The binder covers a stretch of β-sheet, with neighbouring loops and helices, on a DUF6908 domain-containing protein from Halobacteria. Acidic side chains lie among nonpolar ones on this surface. The binder is a nanobody, numbered sequentially along its chain rather than by an antibody scheme. All structures here, and the effect of every change, come from computational prediction rather than measurement.

Target sequence: MNVVREILRAMNIESIDELDINDPVTITVQGYDDLTIERIADCQVSVAHHYVQRGDLMCDPEVVFAIDDDQWIPIEYTQHPLVHKYDKTGLDIDAFLKRWNTNLRNQGFLRAARNNCNRSE

Starting nanobody: QVQLQESGGGLEQPGGSLRLSCATSGVISGLYRLGWYRQAPGKQRELVATFRISGIPRYADFVEGRFTISRDNAKNTVYLQMNGLRPEDTAVYYCHALELMSGVFSREKYWGQGTQVTVSS

Folding the sequences together gives this model.
């Protein structure tokens, strides 16, 4: 998911160590569900789309990546209400991730991050 | 906006049990994160247990299977069942919630006042 790394670079974040744990960032592009990126553990990052259904916050999907030597290994996939997959050695979802990466770029999430990101540290 | 009120702290012996409760003023199923942190004297505040939007609980490594987070959506209440208490669990325990807001870097963080847990040797 190279577009997520480019989004983080647009935020002046070169590695996940620079993210505060449990402090998510949300990227909004009109017409699409919000994208949330969060460091959830020392070497884990969550990337998710969210929507609200009757007051409940839902994900479709959420993917948790384990970061190992700059490799982003998908270990958990959730799609509300019924899909949950976990494999600490890596899920076999590369085709989905390639498609999701292309979609996020085409939908303008990287451009939105660049346009809003002029933050001091 | 969201108000959090903890209860259930107290004095306990090693090996004992306590159940913490956190009542919220908002609909907890709409929160991005809801859970518990603790802060011992002279230490930084640290995560104990949390629900993310998926409803799947995550625990800090030091919990070692001794604590269980749960929730009652109808009562807008989250619980922490603490078993096998040890002197090192002595801390102020805080309920914590995070709500996503529209826009890049938009989120609200909420903390309760805390409840003291003391485990005597």
């Amino acid at each position: 998911m190279n577009v997520v790394r480019e989004i983080l670079r647009a935020m002046n974040i070169e590695s996940i160590d620079e993210l505060d744990i449990n402090d998510p960032v949300t990227i909004t592009v009109q017409g699409y569900d919000d994208l949330t990126i969060e460091r959830i553990a020392d070497c884990q990052v969550s990337v998710a789309h969210h929507y609200v259904q009757r007051g409940d916050l839902m994900c479709d999907p959420e993917v948790v990546f384990a970061i190992d030597d700059d490799q982003w290994i998908p270990i958990e996939y959730t799609q509300h209400p019924l899909v949950h997959k976990y494999d600490k050695t890596g899920l076999d979802i590369d085709a989905f991730l390639k498609r999701w990466n292309t979609n996020l770029r085409n939908q303008g999430f990287l451009r939105a991050a660049r346009n809003n990101c002029n933050r001091s540290e | 906006q969201v108000q959090l009120q903890e209860s259930g702290g107290g004095l306990e012996q090693p090996g004992g049990s306590l159940r913490l409760s956190c009542a919220t003023s908002g609909v907890i199923s709409g929160l991005y994160r809801l859970g518990w942190y603790r802060q011992a004297p002279g230490k930084q505040r640290e995560l104990v247990a949390t629900f993310r939007i998926s409803g799947i609980p995550r625990y800090a490594d030091f919990v070692e299977g001794r604590f269980t987070i749960s929730r009652d959506n109808a009562k807008n209440t989250v619980y922490l069942q603490m078993n096998g208490l040890r002197p090192e669990d002595t801390a102020v325990y805080y309920c914590h919630a995070l709500e996503l807001m529209s826009g890049v870097f938009s989120r609200e963080k909420y903390w309760g006042q805390g409840t003291q847990v003391t485990v005597s040797s």

Each candidate changes the nanobody and is compared with the template, the best design so far. The starting sequence is the first template.

The first candidate changes Arg107 to Tyr in CDR3, and the predicted effect on binding is neutral. Arginine forms a salt bridge with target Asp23, whereas tyrosine hydrogen-bonds to it and rests against both it and Pro24. A positive charge seems optional here, and the template stands.

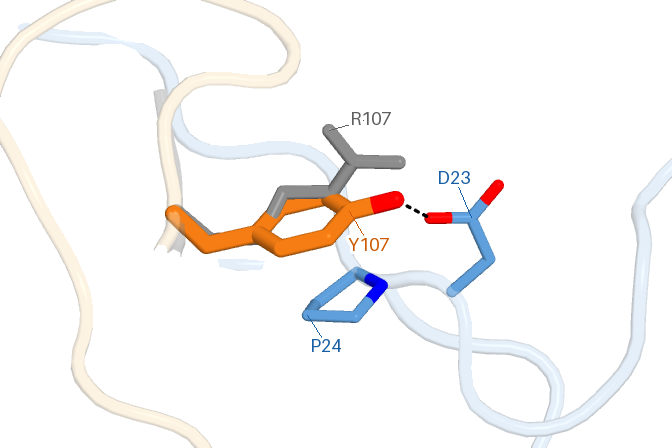
Arg107 to Tyr beside target Asp23 and Pro24, with the old side chain gray, the new one orange and target residues blue. Throughout, dashed lines are the polar contacts of just the one model drawn; some don't hold up in repeat predictions, and the text doesn't count them.

Changing Ser29 to Lys in CDR1 and Arg52 to Tyr in CDR2 makes predicted binding much weaker. In the template, Ser29 hydrogen-bonds to target Asp56 and pairs backbones with Leu57, while Arg52 touches target Ile40 and forms a salt bridge with Glu62. The candidate has no reliable docked position, and either change could be responsible.

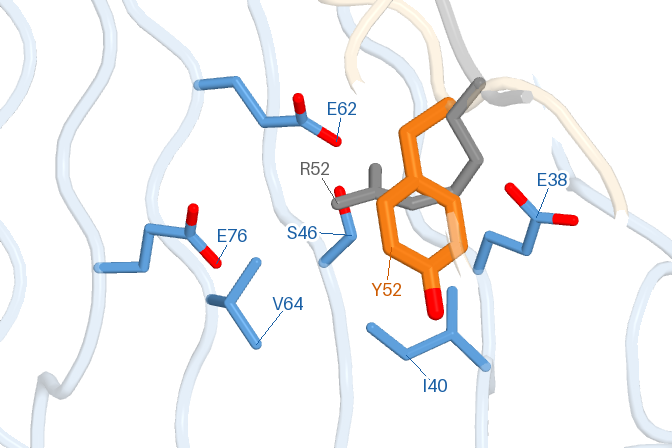
Arg52 to Tyr, with target Glu38, Ile40, Ser46 and Glu62.

Arg33 to Tyr in CDR1, together with Ser54 to Ala in CDR2, is a predicted gain for binding. Arg33 forms a salt bridge with target Glu38 and hydrogen-bonds to the backbone of Asn22. Tyrosine packs against and hydrogen-bonds to both residues. Position 54 gives up its contact with target Thr78 and only grazes Leu57 and His80. The credit cannot be divided from this comparison, and both changes enter the template.

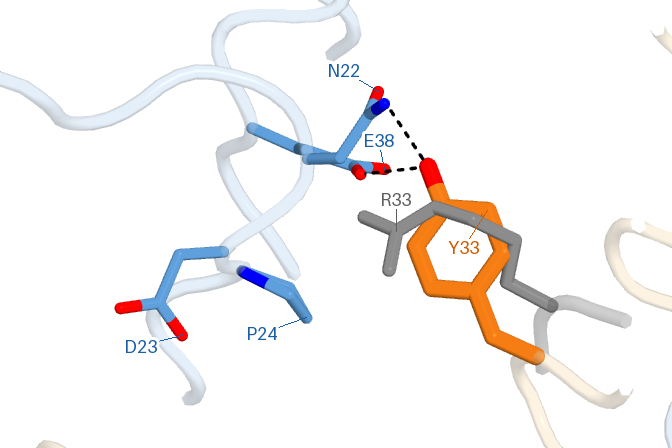
Arg33 to Tyr, with target Asn22, Asp23, Pro24 and Glu38.

With Leu31 to Ala in CDR1 and Leu100 to Ile in CDR3, the modelled hold on the target is far looser. Ala31 lies against target Leu57, which the leucine hardly reaches. Ile100 keeps the contact with target Pro24 but loses His50, and binder Ser29 loses its bonds. Even modest nonpolar changes can apparently unsettle these loops, although neither is tested alone.

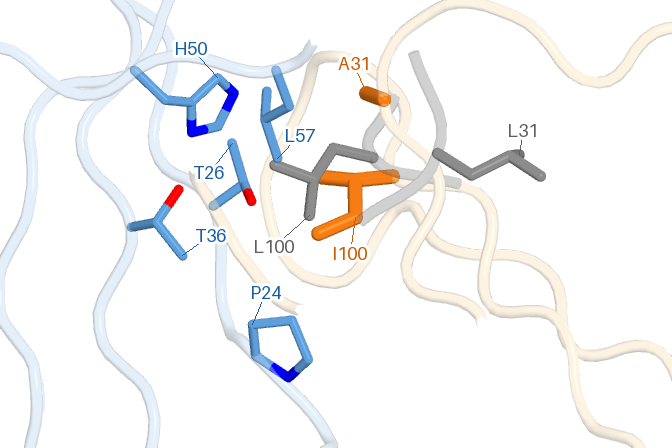
Leu31 to Ala and Leu100 to Ile, with target Pro24, His50 and Leu57.

With Ser29 to Val, the predicted affinity falls sharply. Serine's hydrogen bonds to target Asp56 and Leu57 give way to a complex that cannot be placed with confidence. Valine and the earlier lysine are both bulkier than serine, so crowding or a disturbed CDR1 backbone is a plausible cause.

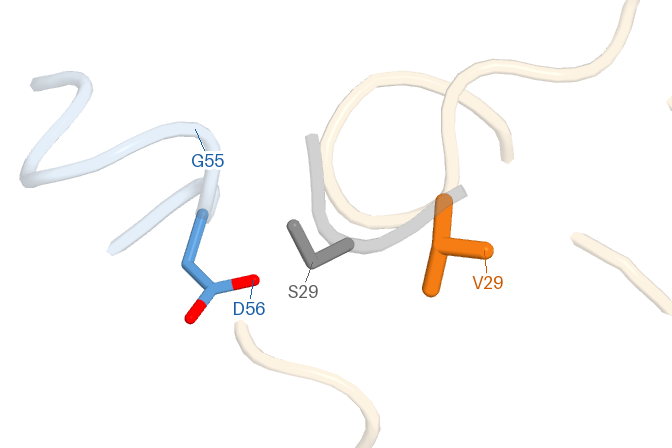
Ser29 to Val, beside target Gly55 and Asp56.

As far as predicted binding goes, Arg107 to Ser is neutral. The salt bridge to target Asp23 disappears, and serine only brushes Asp23 and Pro24. Like the tyrosine result, this suggests a tolerant position. The template keeps its arginine.

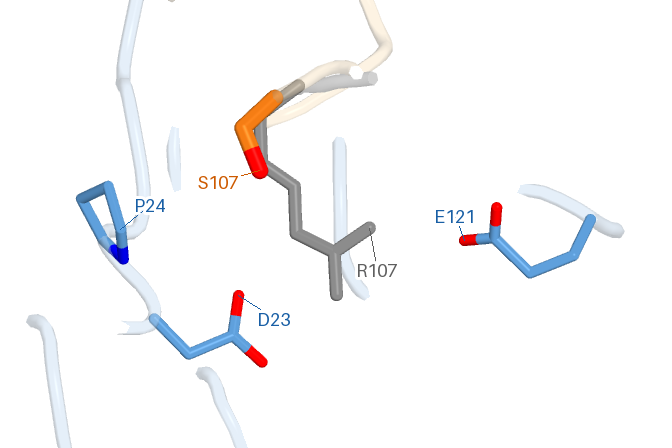
Arg107 to Ser, near target Asp23 and Pro24.

The computed effect of Tyr32 to Ser, in CDR1, is a large reduction in binding. The tyrosine nestles among target Pro24, Glu38, His50 and Leu57 and hydrogen-bonds to Glu38. Serine retains only a faint contact with Leu57, and binder Ser29 also loses its bonds. A hydroxyl without the ring probably neither fills the site nor reaches the carboxylate.

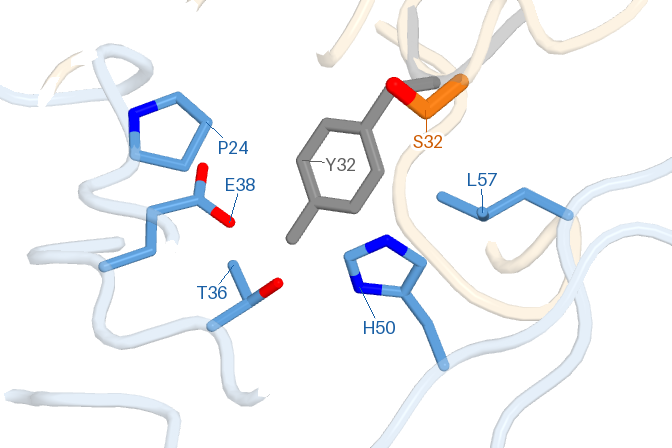
Tyr32 to Ser, with target Pro24, Glu38, His50 and Leu57.

Tyr33 to Thr makes predicted binding weaker. Tyrosine's packing and hydrogen bonds with target Asn22 and Glu38 vanish, and threonine finds no lasting partner. It is presumably too short to span the gap.

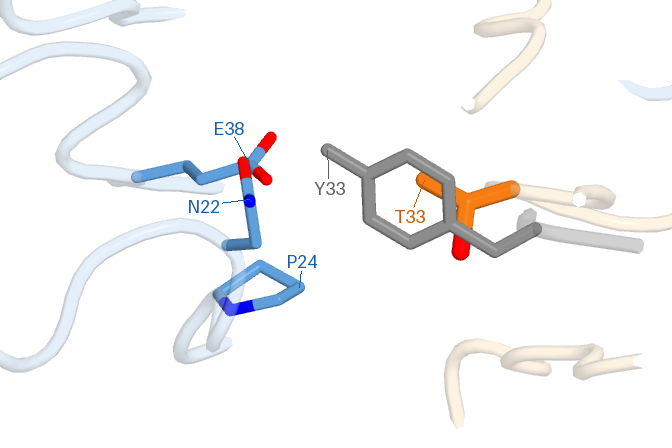
Tyr33 to Thr, with target Asn22, Pro24 and Glu38.

Combining Tyr32 to His, Tyr33 to Arg and, in CDR2, Arg58 to Tyr is a large predicted loss for binding. His32 keeps target Glu38 and Leu57 as partners but loses Pro24 and His50. Arg33 forms a salt bridge with target Glu38, while binder Arg52 loses its own bridge to that residue. Positions 33 and 58 both lose their hydrogen bonds to target Asn22, and Tyr58 merely skims Ile40 and Ala41. The polar network around Glu38 is rearranged, but no single change can be blamed.

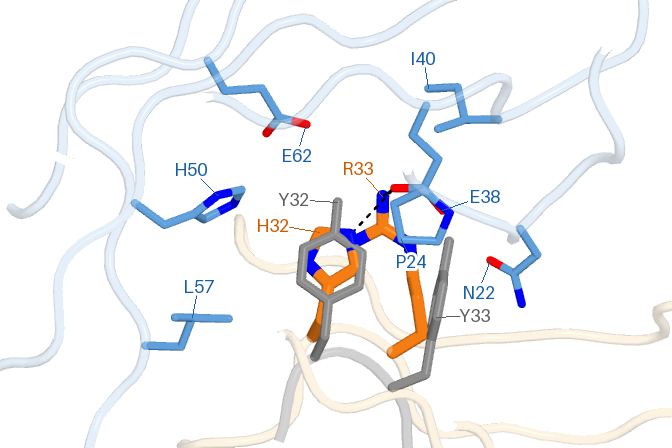
Tyr32 to His and Tyr33 to Arg, with target Asn22, Pro24, Glu38, His50 and Leu57.

When Arg52 to Ser is joined by Leu98 to Tyr and Phe105 to Tyr in CDR3, the predicted hold is far looser. In the template, Arg52 bridges target Glu38 and Glu62 and hydrogen-bonds to Ser46. Leu98 rests on target Pro24, and Phe105 on Met11 and Val25. No dependable pose emerges for the candidate. Removing a positive charge from between two carboxylates may be costly, but the three changes cannot be separated.

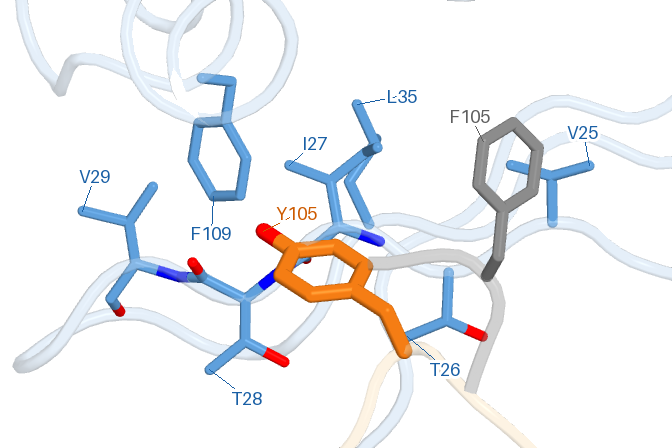
Phe105 to Tyr, with the candidate laid onto the template's pose beside target Val25, Thr26 and Ile27.

With Ile53 to Phe in CDR2, the predicted affinity rises. Isoleucine touches target His50 and Leu57, and the larger ring extends this contact to Cys59 and His80, probably filling spare room. Binder Ala54 now pairs backbones with target Leu57 and touches Met58. Binder Ser29 loses its hydrogen bond to target Asp56, so that bond appears dispensable. Phe53 joins the template.

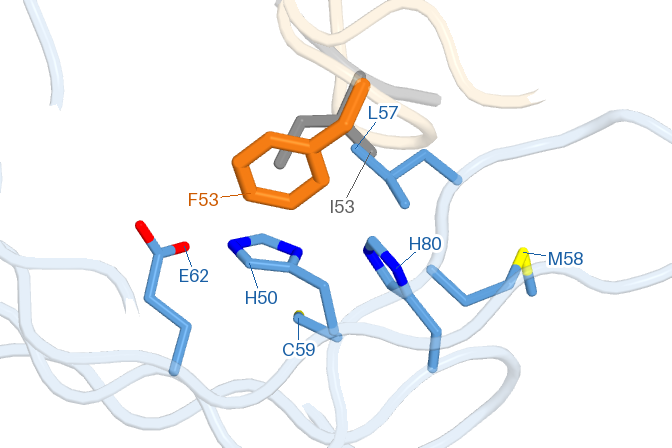
Ile53 to Phe, among target His50, Leu57, Cys59 and His80.

The next candidate changes Phe105 to Asn, Ser106 to Gly and Arg107 to Ser, a combination predicted to be beneficial for binding. Asn105 gives up phenylalanine's packing on target Met11, Ile13 and Val25 but keeps the backbone hydrogen bond to Thr26. Position 106 has little contact before or after, and Ser107 replaces the salt bridge to target Asp23 with a hydrogen bond. Meanwhile, binder Val104 gains contact with Ala112 and Ala113 in a target helix. Smaller residues may let CDR3 settle more closely, though the benefit belongs to the set. All three are carried forward.

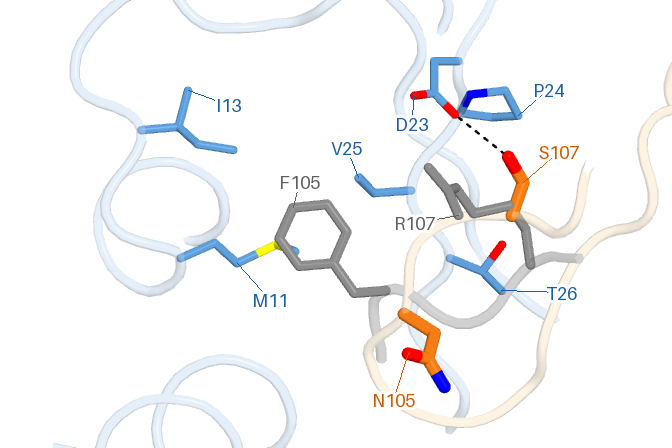
Phe105 to Asn and Arg107 to Ser, with target Met11, Ile13, Asp23, Val25 and Thr26.

The predicted effect of returning Tyr33 to Arg is a large reduction in binding. Arginine still reaches target Asn22 and forms a salt bridge with Glu38, but binder Tyr32 loses target His50, and binder Leu100 loses target Leu57. This isolates the value of Tyr33 in the current template. Its rigid ring may support neighbouring contacts in a way that neither flexible arginine nor short threonine can.

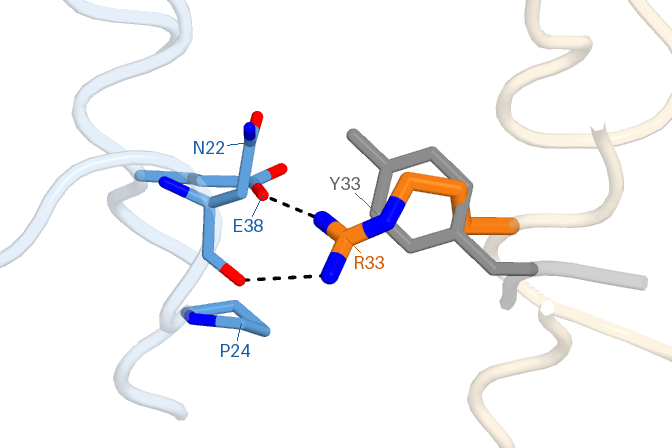
Tyr33 to Arg, with target Asn22, Pro24 and Glu38.

Leu100 to Gln makes computed binding much weaker. Leucine lies against target Pro24, Thr36 and Leu57, whereas glutamine hydrogen-bonds to Thr26 and Thr36. Binder Gly103 also loses its backbone bonds to target Thr28. The new polar bonds apparently cannot repay the lost nonpolar fit and the disturbed loop.

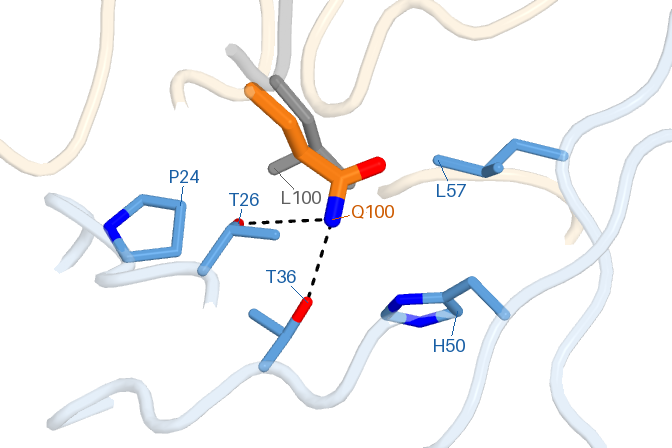
Leu100 to Gln, with target Pro24, Thr26, Thr36 and Leu57.

Leu100 to Glu with Asn105 to Thr is a large predicted loss for binding. Glutamate abandons leucine's partners, touches target Thr26 and sits near Asp34, where like charges should repel. Thr105 lacks asparagine's backbone bond to target Thr26, and binder Val104 loses target Ala112 and Ala113. Both changes may contribute.

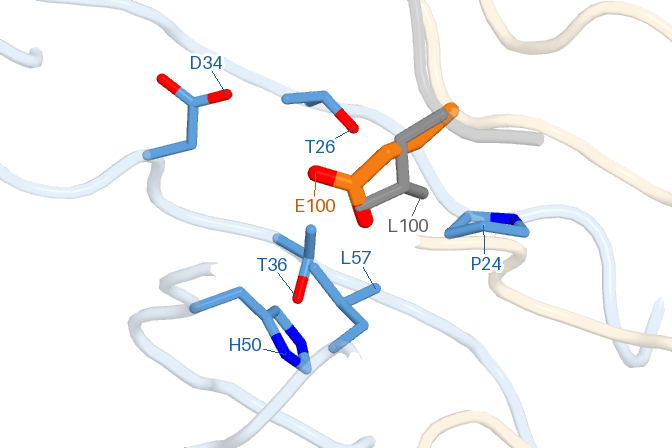
Leu100 to Glu, with target Pro24, Thr26, Asp34, Thr36 and Leu57.

With Tyr32 to Phe and, in CDR3, Lys109 to Arg, the modelled hold is far looser. The nanobody shifts, and Phe32 keeps none of tyrosine's contacts. Arg109 preserves lysine's salt bridge to target Asp23 and adds a hydrogen bond to the backbone of Asn22. Losing the hydroxyl that binds target Glu38 is a plausible cause, although the paired change leaves this uncertain.

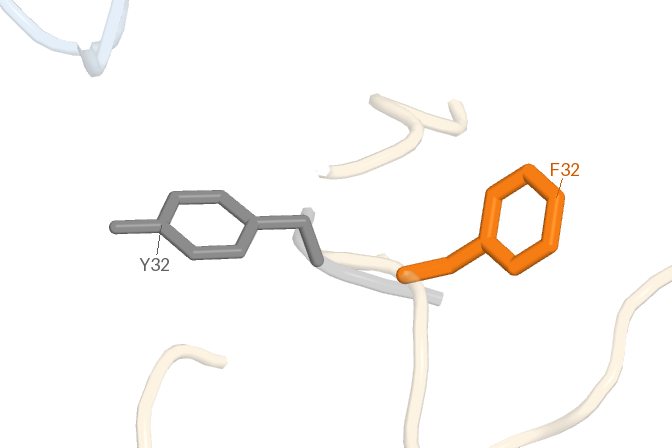
Tyr32 to Phe, with the template laid onto the new pose and no target residue close enough to be drawn.

The best design is therefore the template carrying Tyr33, Phe53, Ala54, Asn105, Gly106 and Ser107. It is predicted to bind far better than the starting nanobody, with a confidently modelled interface.

Final nanobody: QVQLQESGGGLEQPGGSLRLSCATSGVISGLYYLGWYRQAPGKQRELVATFRFAGIPRYADFVEGRFTISRDNAKNTVYLQMNGLRPEDTAVYYCHALELMSGVNGSEKYWGQGTQVTVSS

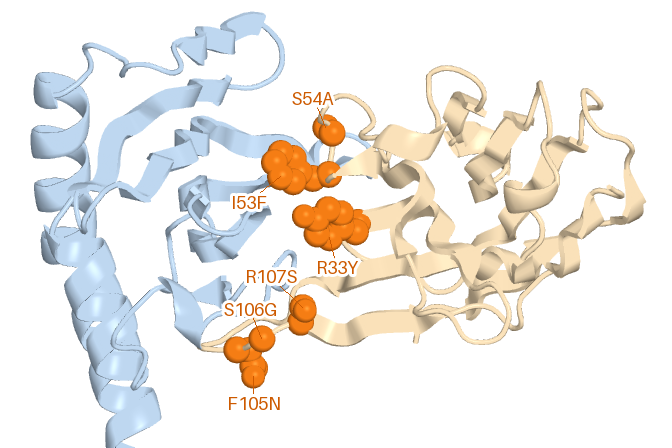
The whole final complex, with the target pale blue, the binder pale orange and side chains that differ from the start as orange spheres.

On this target, the predictions favor tyrosines at binder positions 32 and 33, combining ring packing with hydrogen bonds to target Glu38. They favor phenylalanine at 53 against the target's His50, Leu57, Cys59 and His80, and leucine at 100 over its Pro24, Thr36 and Leu57. Binder Arg52, between target Glu38 and Glu62, and Lys109, beside target Asp23, supply complementary charge, although neither is tested alone. CDR3 does well with its backbone bonded to target Thr26 and Thr28 and its Val104 against the helix, while position 107 accepts varied side chains. The predictions argue against added bulk at 29, replacing either tyrosine, and polar or acidic residues at 100. An extra salt bridge or hydrogen bond is not expected to help when it costs the surrounding fit.